# Mutational analysis of a nanobody designed against a bacterial DUF1905 protein

The target was a bacterial DUF1905 domain-containing protein: MTGILKYDFSAKVWQYPSPGGWYFVSLPENIAKEIRANLKKEEEGWGRLKATAEIGKSQWKTAIWFDTKMNTYLLPLKAEIRKKENIFNGKIVDATILL

The starting binder was a 121-residue nanobody: QLQLVESGGGLVQPGGSLRLSCAASGFTVGYYFMAWVRQPHGKGLEYIATIMSGSGSTWYSDSVKGRFTISRDNAKNTLYLQMNSLKPEDTAMYYCARLNPEDDDGTIDYKGQGTQVTVSS

In silico complex, binder last:
């Protein structure tokens, strides 16, 4: 049984510049560093951690992905959540990650 | 309608190199998280390299880091794996896979039929 870590942050939503591209927020680098220090051995062998995310009134199961170029974790924002929370490219959102 | 077709496998001596190709149809590889996974005979799948949509950020397992390189050619809609300094323990069926980053399980959306790589002295 693993303990649950909770992180709150604000981040700007961004989208890959492609048709129907994925939407993400990047975790602040200080939070990402702390997550990696605590949970790196729990990452799946490709830099992925299962997580529960919260934005606004929505909470959903997902995962965060470590991006070696950005040196932080990416949180994908699926279409269902973007519709419910009126999330668009460039919006600043307040997010919570439970690990 | 979606297809991933791997090629380029074969028999190679230890220390040798191979370049695997994965031709995709029905979708654009650059818009998706893509991976190479392998399965040694009688064992489970191992993720060995991933490349993210857009940016092209890559990840490699410790078992292949420094020896293998994942890349893509968007004009040819093709994913590649350059494998150098091959070892007998690299012997496996190699699959090209499309990933869904939004899935909490990291589930493979699509996986090809595979190409066999055998490294034997």
């Amino acid at each position: 049984m693993t303990g649950i870590l909770k992180y709150d942050f604000s981040a700007k939503v961004w989208q890959y510049p492609s048709p129907g591209g994925w939407y993400f927020v990047s975790l602040p680098e200080n939070i990402a560093k702390e997550i990696r220090a605590n949970l790196k051995k729990e990452e799946e062998g490709w830099g992925r951690l299962k997580a529960t995310a919260e934005i606004g009134k929505s909470q959903w199961k997902t995962a965060i992905w470590f991006d070696t170029k950005m040196n932080t974790y990416l949180l994908p924002l699926k279409a269902e959540i973007r519709k419910k929370e009126n999330i668009f490219n460039g919006k600043i959102v307040d997010a919570t990650i439970l690990l | 309608q979606l297809q991933l077709v791997e090629s380029g496998g074969g028999l190679v001596q230890p220390g040798g190199s191979l370049r695997l190709s994965c031709a995709a149809s029905g979708f654009t590889v650059g818009y998706y998280f893509m991976a190479w996974v392998r399965q040694p005979h009688g064992k489970g799948l191992e993720y060995i390299a991933t490349i993210m949509s857009g940016s092209g950020s890559t990840w490699y397992s410790d078992s292949v880091k420094g020896r293998f390189t994942i890349s893509r050619d968007n004009a040819k809609n093709t994913l590649y794996l350059q494998m150098n300094s091959l070892k007998p323990e690299d012997t496996a069926m190699y699959y090209c896979a499309r990933l869904n980053p939004e899935d909490d399980d990291g589930t493979i959306d699509y996986k090809g039929q595979g190409t066999q790589v055998t490294v034997s002295s």

The site combined aromatic target residues (Y16, W22, F24, W46, W65) with charged ones (R48, K50, D67, K69, K78). The nanobody met it mainly through its three binding loops, CDR1 to CDR3. Residues are numbered sequentially along each chain, not by an antibody scheme. All structures were predicted, and effects on binding were computed from those models rather than measured. Each mutant was compared with its parent, the best design up to that point.

Mutant 1. Y31L replaced a CDR1 tyrosine that lay against target S18 and P19, and P101D replaced a CDR3 proline resting on target W22 and W65. Predicted affinity fell sharply, and the starting design remained the parent. The mutant could not be placed reliably on the target. A charge between two tryptophans was probably costly, although the lost tyrosine ring may also have mattered.

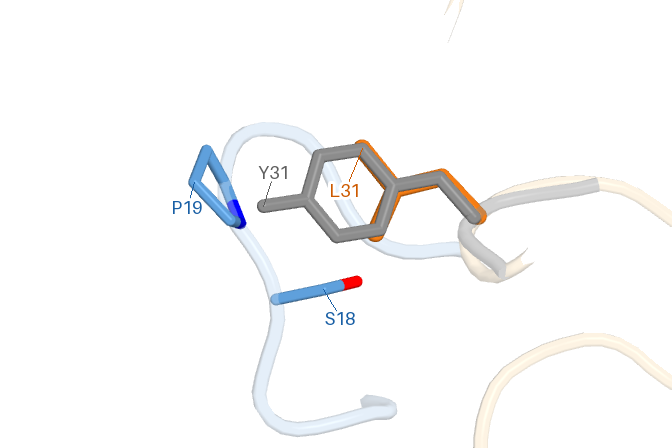
Y31L overlaid on the parent's pose near target S18 and P19, with the old side chain gray, the new one orange and target residues blue. Dashes in these pictures mark polar contacts in a single prediction; the text follows the consensus of the predictions, so the two can differ.

Mutant 2. T50I altered a residue at the start of CDR2 that touched target W46, while D104S altered a CDR3 residue contacting target R48, K61 and T62. The pair came out behind in the prediction and was dropped. No dependable binding geometry emerged, so the cause remained unclear.

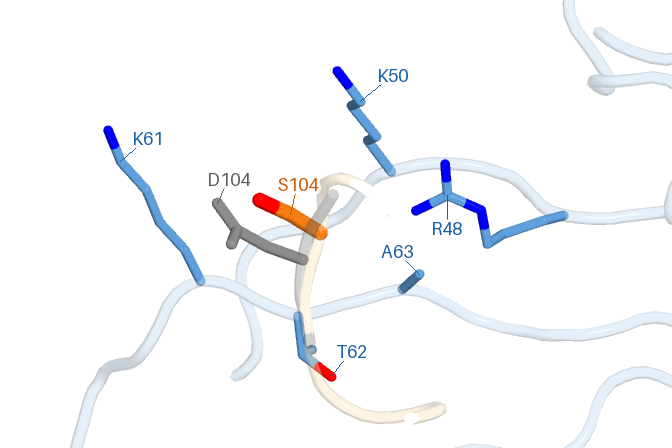
D104S beside target R48, K50, K61 and T62.

Mutant 3. S53E lengthened a CDR2 residue next to target Y16, and W59S removed a large ring, at the end of that loop, from target G45 and W46. Predicted affinity rose, making this the new parent. E53 kept the Y16 contacts and added a hydrogen bond to target S18. S59 still reached W46, and binder S61 gained a main-chain hydrogen bond with G45, suggesting that the smaller residue let the two backbones approach.

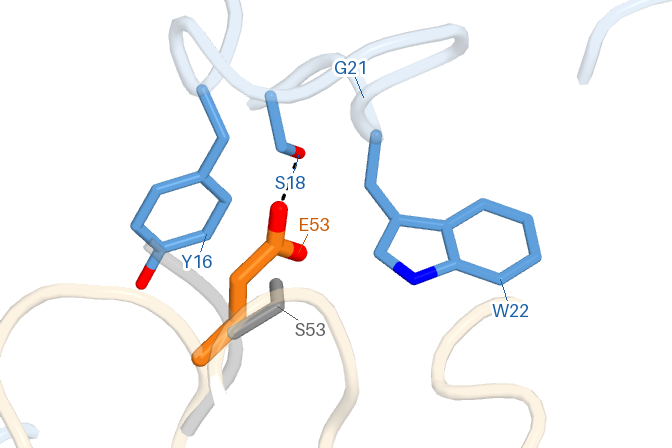
S53E with target Y16, S18 and W22.

Mutant 4. E53L replaced the glutamate touching target Y16 and S18. In CDR3, E102A removed another that lay against target W22 and K78 and formed a salt bridge with R82. Together they were expected to enhance affinity, and both were carried forward. L53 contacted target Y16, W22 and F24, while A102 met target W22 and P76 and hydrogen-bonded through its backbone to T62. Nonpolar contact with this aromatic patch apparently outweighed the lost polar interactions.

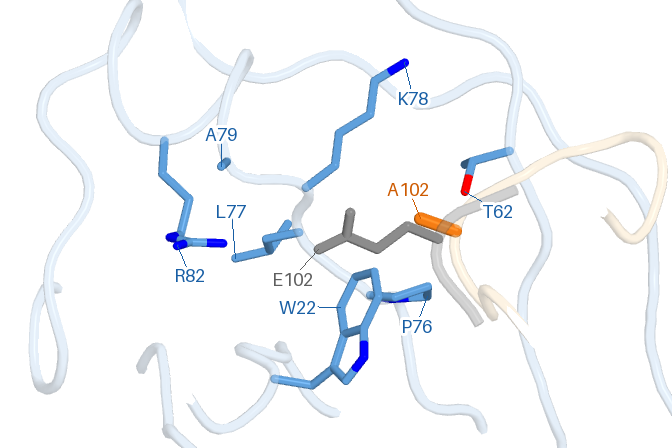
E102A among target W22, T62, P76, K78 and R82.

Mutant 5. G54S added a side chain to a CDR2 glycine that grazed target Y16, and S59W restored tryptophan where serine lightly touched target W46 and G47. The mutant finished far behind its parent in the prediction. S54 hydrogen-bonded to Y16 and W59 to target G45, but the bond from binder S61 to G45 disappeared, as did L53's contact with target W22. The added bulk may have displaced better interactions.

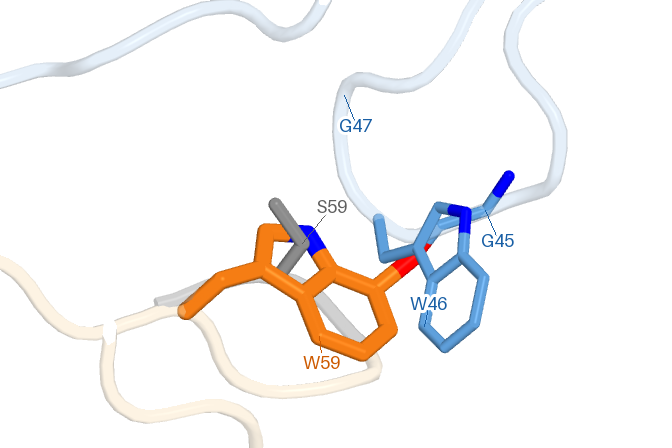
S59W next to target G45, W46 and G47.

Mutant 6. F33R replaced the CDR1 ring lying on target F24 and W65, and L53N replaced the leucine against target Y16, W22 and F24. A large fall in predicted affinity left the parent in place. No reliable complex was obtained, plausibly because charged and polar groups are poor partners for this cluster of rings.

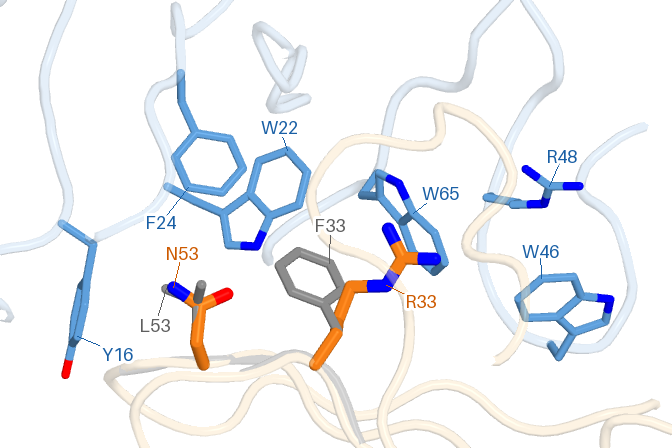
L53N and F33R overlaid on the parent's pose near target Y16, W22, F24 and W65.

Mutant 7. M52I changed a CDR2 methionine touching target D67 and L74, and A102D put a charge on the residue contacting target W22, P76 and T62. This combination was expected to reduce affinity and was not kept. I52 no longer reached L74, and D102 gained target K78 but lost the backbone bond to T62. Branching close to the backbone at 52, or a carboxylate beside W22, could have been responsible.

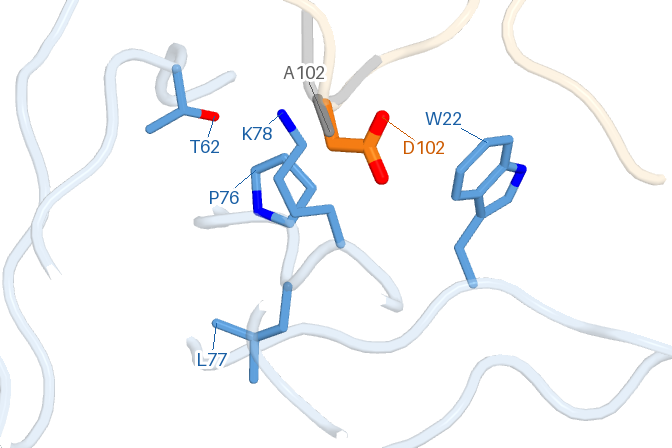
A102D with target W22, T62, P76 and K78.

Mutant 8. F33Y added a hydroxyl to the ring on target F24 and W65, while A102E returned glutamate to the position beside target W22, P76 and T62. Predicted affinity fell steeply, and the parent stood. Y33 held only W65, and E102 exchanged P76 and T62 for target K78. Both mutations added polarity and shed a nonpolar contact, which probably explained the decline.

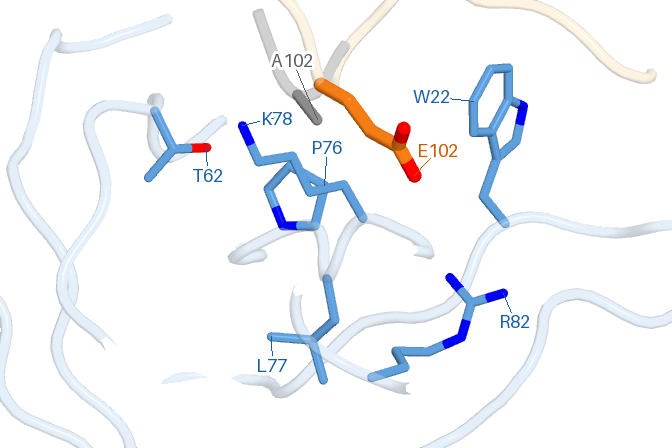
A102E near target W22, P76, K78 and R82.

Mutant 9. T50Q lengthened the threonine that hydrogen-bonded to the backbone of target W46, and M52Y put a ring where methionine met target D67 and L74. The prediction placed this mutant far behind, and it was discarded. Its position on the target was uncertain; two larger side chains may have crowded this face of CDR2.

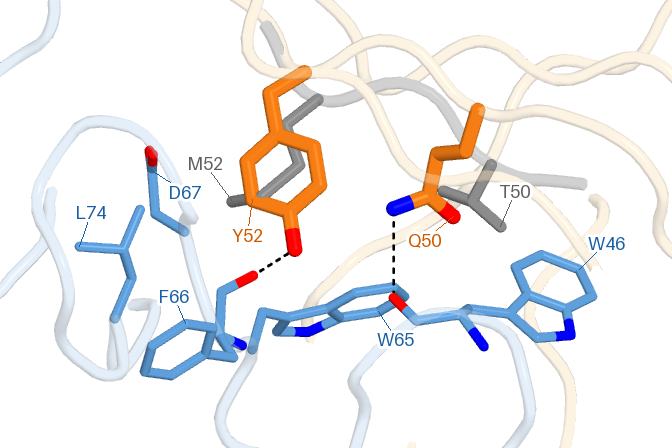
M52Y and T50Q facing target W46, W65, D67 and L74.

Mutant 10. P101M replaced the proline against target W22, W65 and P76, and D104E extended the aspartate contacting target R48, K61 and T62. The pair was expected to reduce affinity greatly, so neither was retained. M101 reached target F24 but no longer lay against W65, although its backbone bond survived, and E104 added target K50. These contacts did not explain so large a loss, which may reflect proline's role in stiffening CDR3.

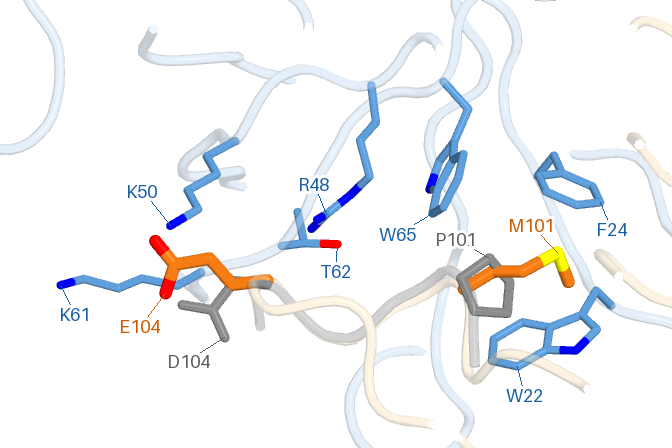
P101M and D104E with target W22, F24, R48, K50 and W65.

Mutant 11. F33V shrank the residue on target F24 and W65, and M52K placed a positive charge where methionine touched target D67 and L74. Predicted affinity fell far below that of the parent, with no trustworthy binding mode. Lysine could in principle pair with D67, but the cost of burying it, or of losing the ring at 33, presumably dominated.

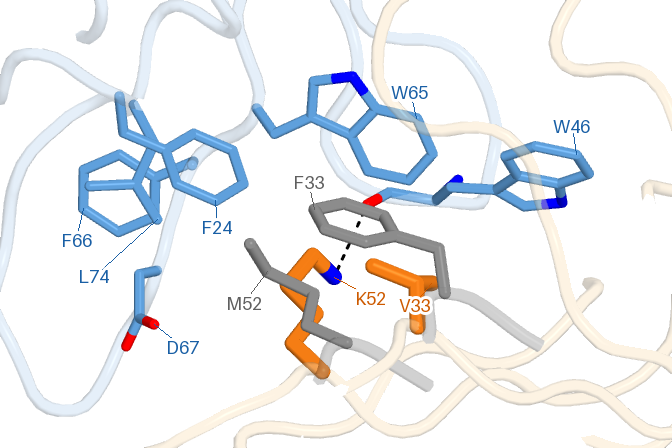
M52K and F33V near target F24, W65, D67 and L74.

Mutant 12. G54W replaced the glycine skimming target Y16, and S57K replaced a CDR2 serine that touched target D67 and hydrogen-bonded to T68. The mutant came out far behind in the prediction and was set aside. It had no well-defined placement. Tryptophan may have been too large for the turn, and lysine would probably forfeit the serine's bonds while bringing like charge near target K69.

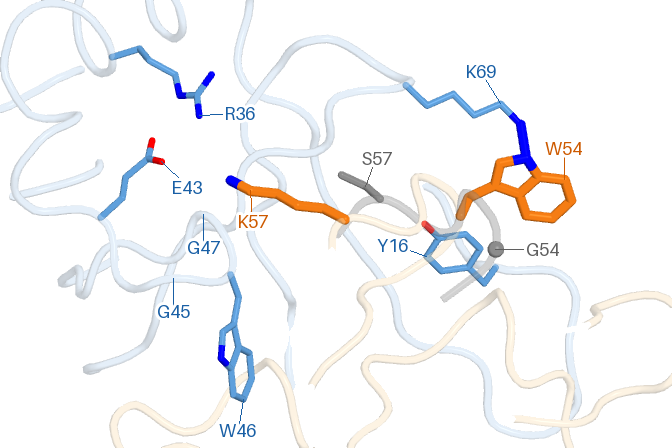
S57K and G54W with target Y16, W46 and K69.

Mutant 13. Y31R replaced the tyrosine spanning target Y16, S18 and P19, and L99V shortened a CDR3 leucine touching target W46. The result was a large drop in predicted affinity, and the parent was kept. R31 retained only S18, and V99 made no consistent contact. Poorer packing at both positions was the likely cause.

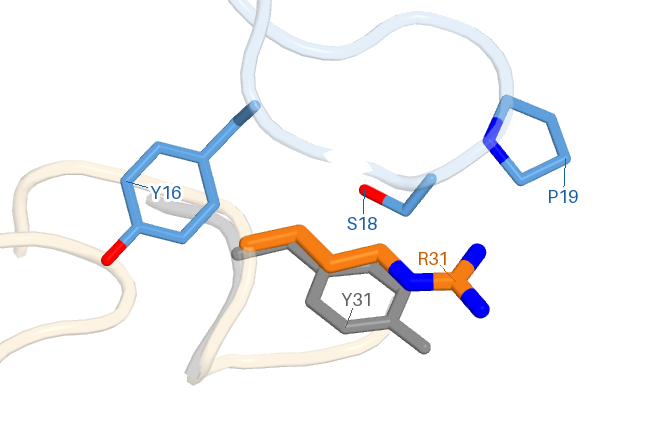
Y31R against target Y16, S18 and P19.

Mutant 14. F33L exchanged the ring on target F24 and W65 for an aliphatic chain, and L53I reshaped the residue against target Y16, W22 and F24. Predicted affinity fell, and neither mutation was adopted. I53 kept the same partners, whereas L33 lost F24 and binder M52 lost target D67. This suggested that position 33 needed the reach of phenylalanine as well as its hydrophobicity.

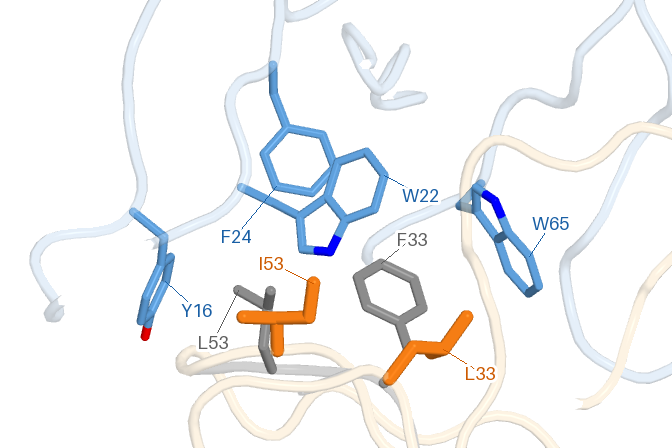
L53I and F33L among target Y16, W22, F24 and W65.

Mutant 15. G54D replaced the glycine at the edge of target Y16, and S59W replaced the serine brushing target W46 and G47. In the prediction, the parent stayed ahead. D54 engaged Y16, and W59 covered target G45 to G47, but binder Y31 lost Y16 and L53 lost target W22. As in mutant 5, local gains seemed to come at the expense of nearby contacts, though aspartate at 54 cost less than serine.

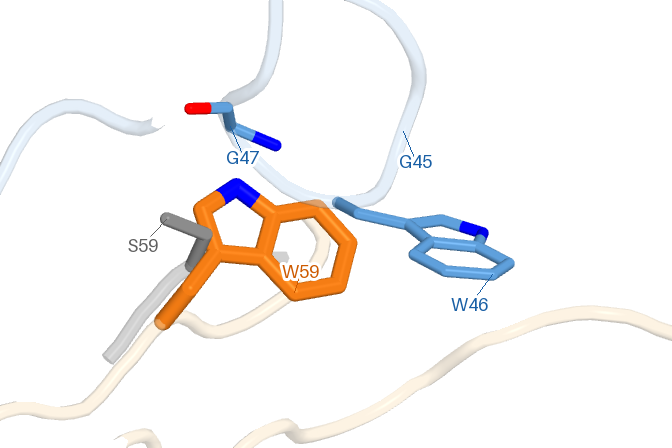
S59W alongside target G45, W46 and G47.

Mutant 16. M52I, at the contact with target D67 and L74, was combined with S59W, at the light contact with target W46 and G47. These mutations were expected to reduce affinity and were not carried forward. W59 spread over target G45 to G47, but I52 only grazed target F66 and D67, and binder S57 lost its hold on D67. The larger ring apparently could not offset looser packing there.

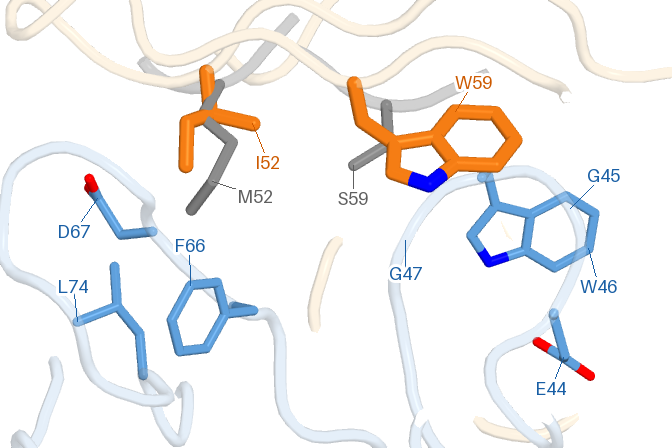
S59W and M52I with target G45, W46, F66, D67 and L74.

Mutant 17. M52L replaced the methionine on target D67 and L74, and A102M extended the alanine contacting target W22, P76 and T62. Predicted affinity rose, and this mutant became the parent. L52 kept only D67, but M102 reached target W22, F24, P76, L77 and K78. Binder Y32 and F33 gained contact with W22 as L53 and N100 lost it. The long, flexible methionine probably filled space that alanine had left empty, although its effect was not isolated.

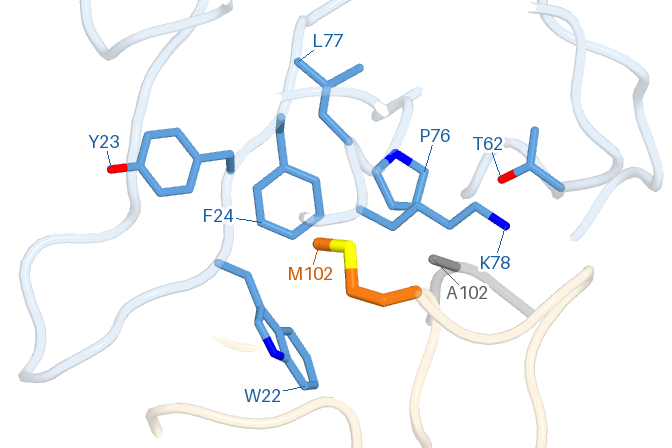
A102M among target W22, F24, P76, L77 and K78.

Mutant 18. L52A trimmed the leucine on target D67, and G56A added a methyl group to a CDR2 glycine just touching target K69. The prediction put the mutant far behind, leaving the parent unchanged. A56 settled against K69, but A52 had no stable partner, and binder F33 lost target W22 and F24. Residue 52 may therefore have supported the ring at 33 as well as touching the target.

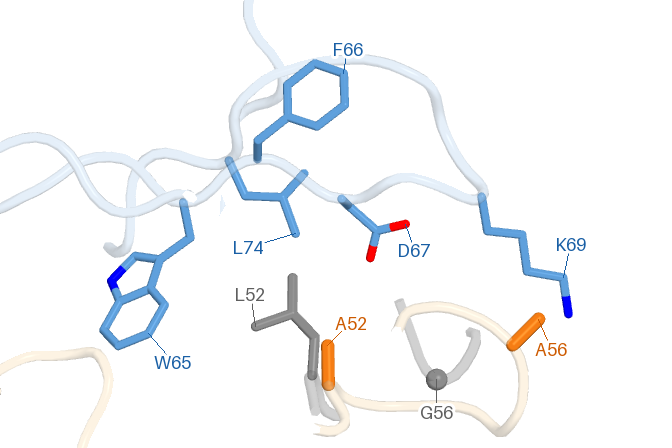
L52A and G56A near target W65, D67, K69 and L74.

The best design was mutant 17, which carried M52L, S53L, W59S and E102M relative to the start. It had a confidently modelled interface and much higher predicted affinity than the starting nanobody.

Its sequence was: QLQLVESGGGLVQPGGSLRLSCAASGFTVGYYFMAWVRQPHGKGLEYIATILLGSGSTSYSDSVKGRFTISRDNAKNTLYLQMNSLKPEDTAMYYCARLNPMDDDGTIDYKGQGTQVTVSS

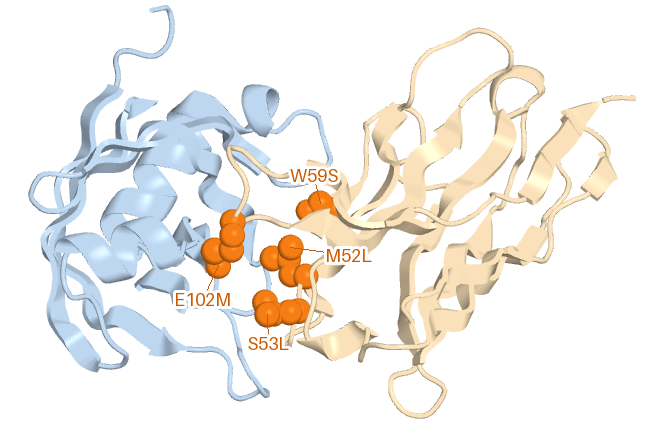
The final complex, with the target pale blue, the binder pale orange and side chains that differ from the start as orange spheres.

Because mutations came in pairs, preferences at single positions remain inferences. The predictions favored a largely nonpolar surface over target Y16, W22, F24, W65 and P76. On the binder this meant tyrosine at 31, phenylalanine at 33, leucine at 53 and 99, proline at 101 and a long hydrophobic residue such as methionine at 102, with leucine or methionine at 52 beside target D67.

Around that core, the predictions favored small or polar binder residues: glycine at 54 and 56, serine at 55 and 57 for hydrogen bonds to target D67 and T68, and serine at 59, where the adjoining backbone paired with target G45. The best design also kept T50 and D104, and its D105 formed a salt bridge with target K50. The predictions disfavored charged or polar replacements in the core, smaller residues at 33 and 99, alanine at 52, and added bulk at 50, 54 or 59, even where a larger side chain made new contacts of its own.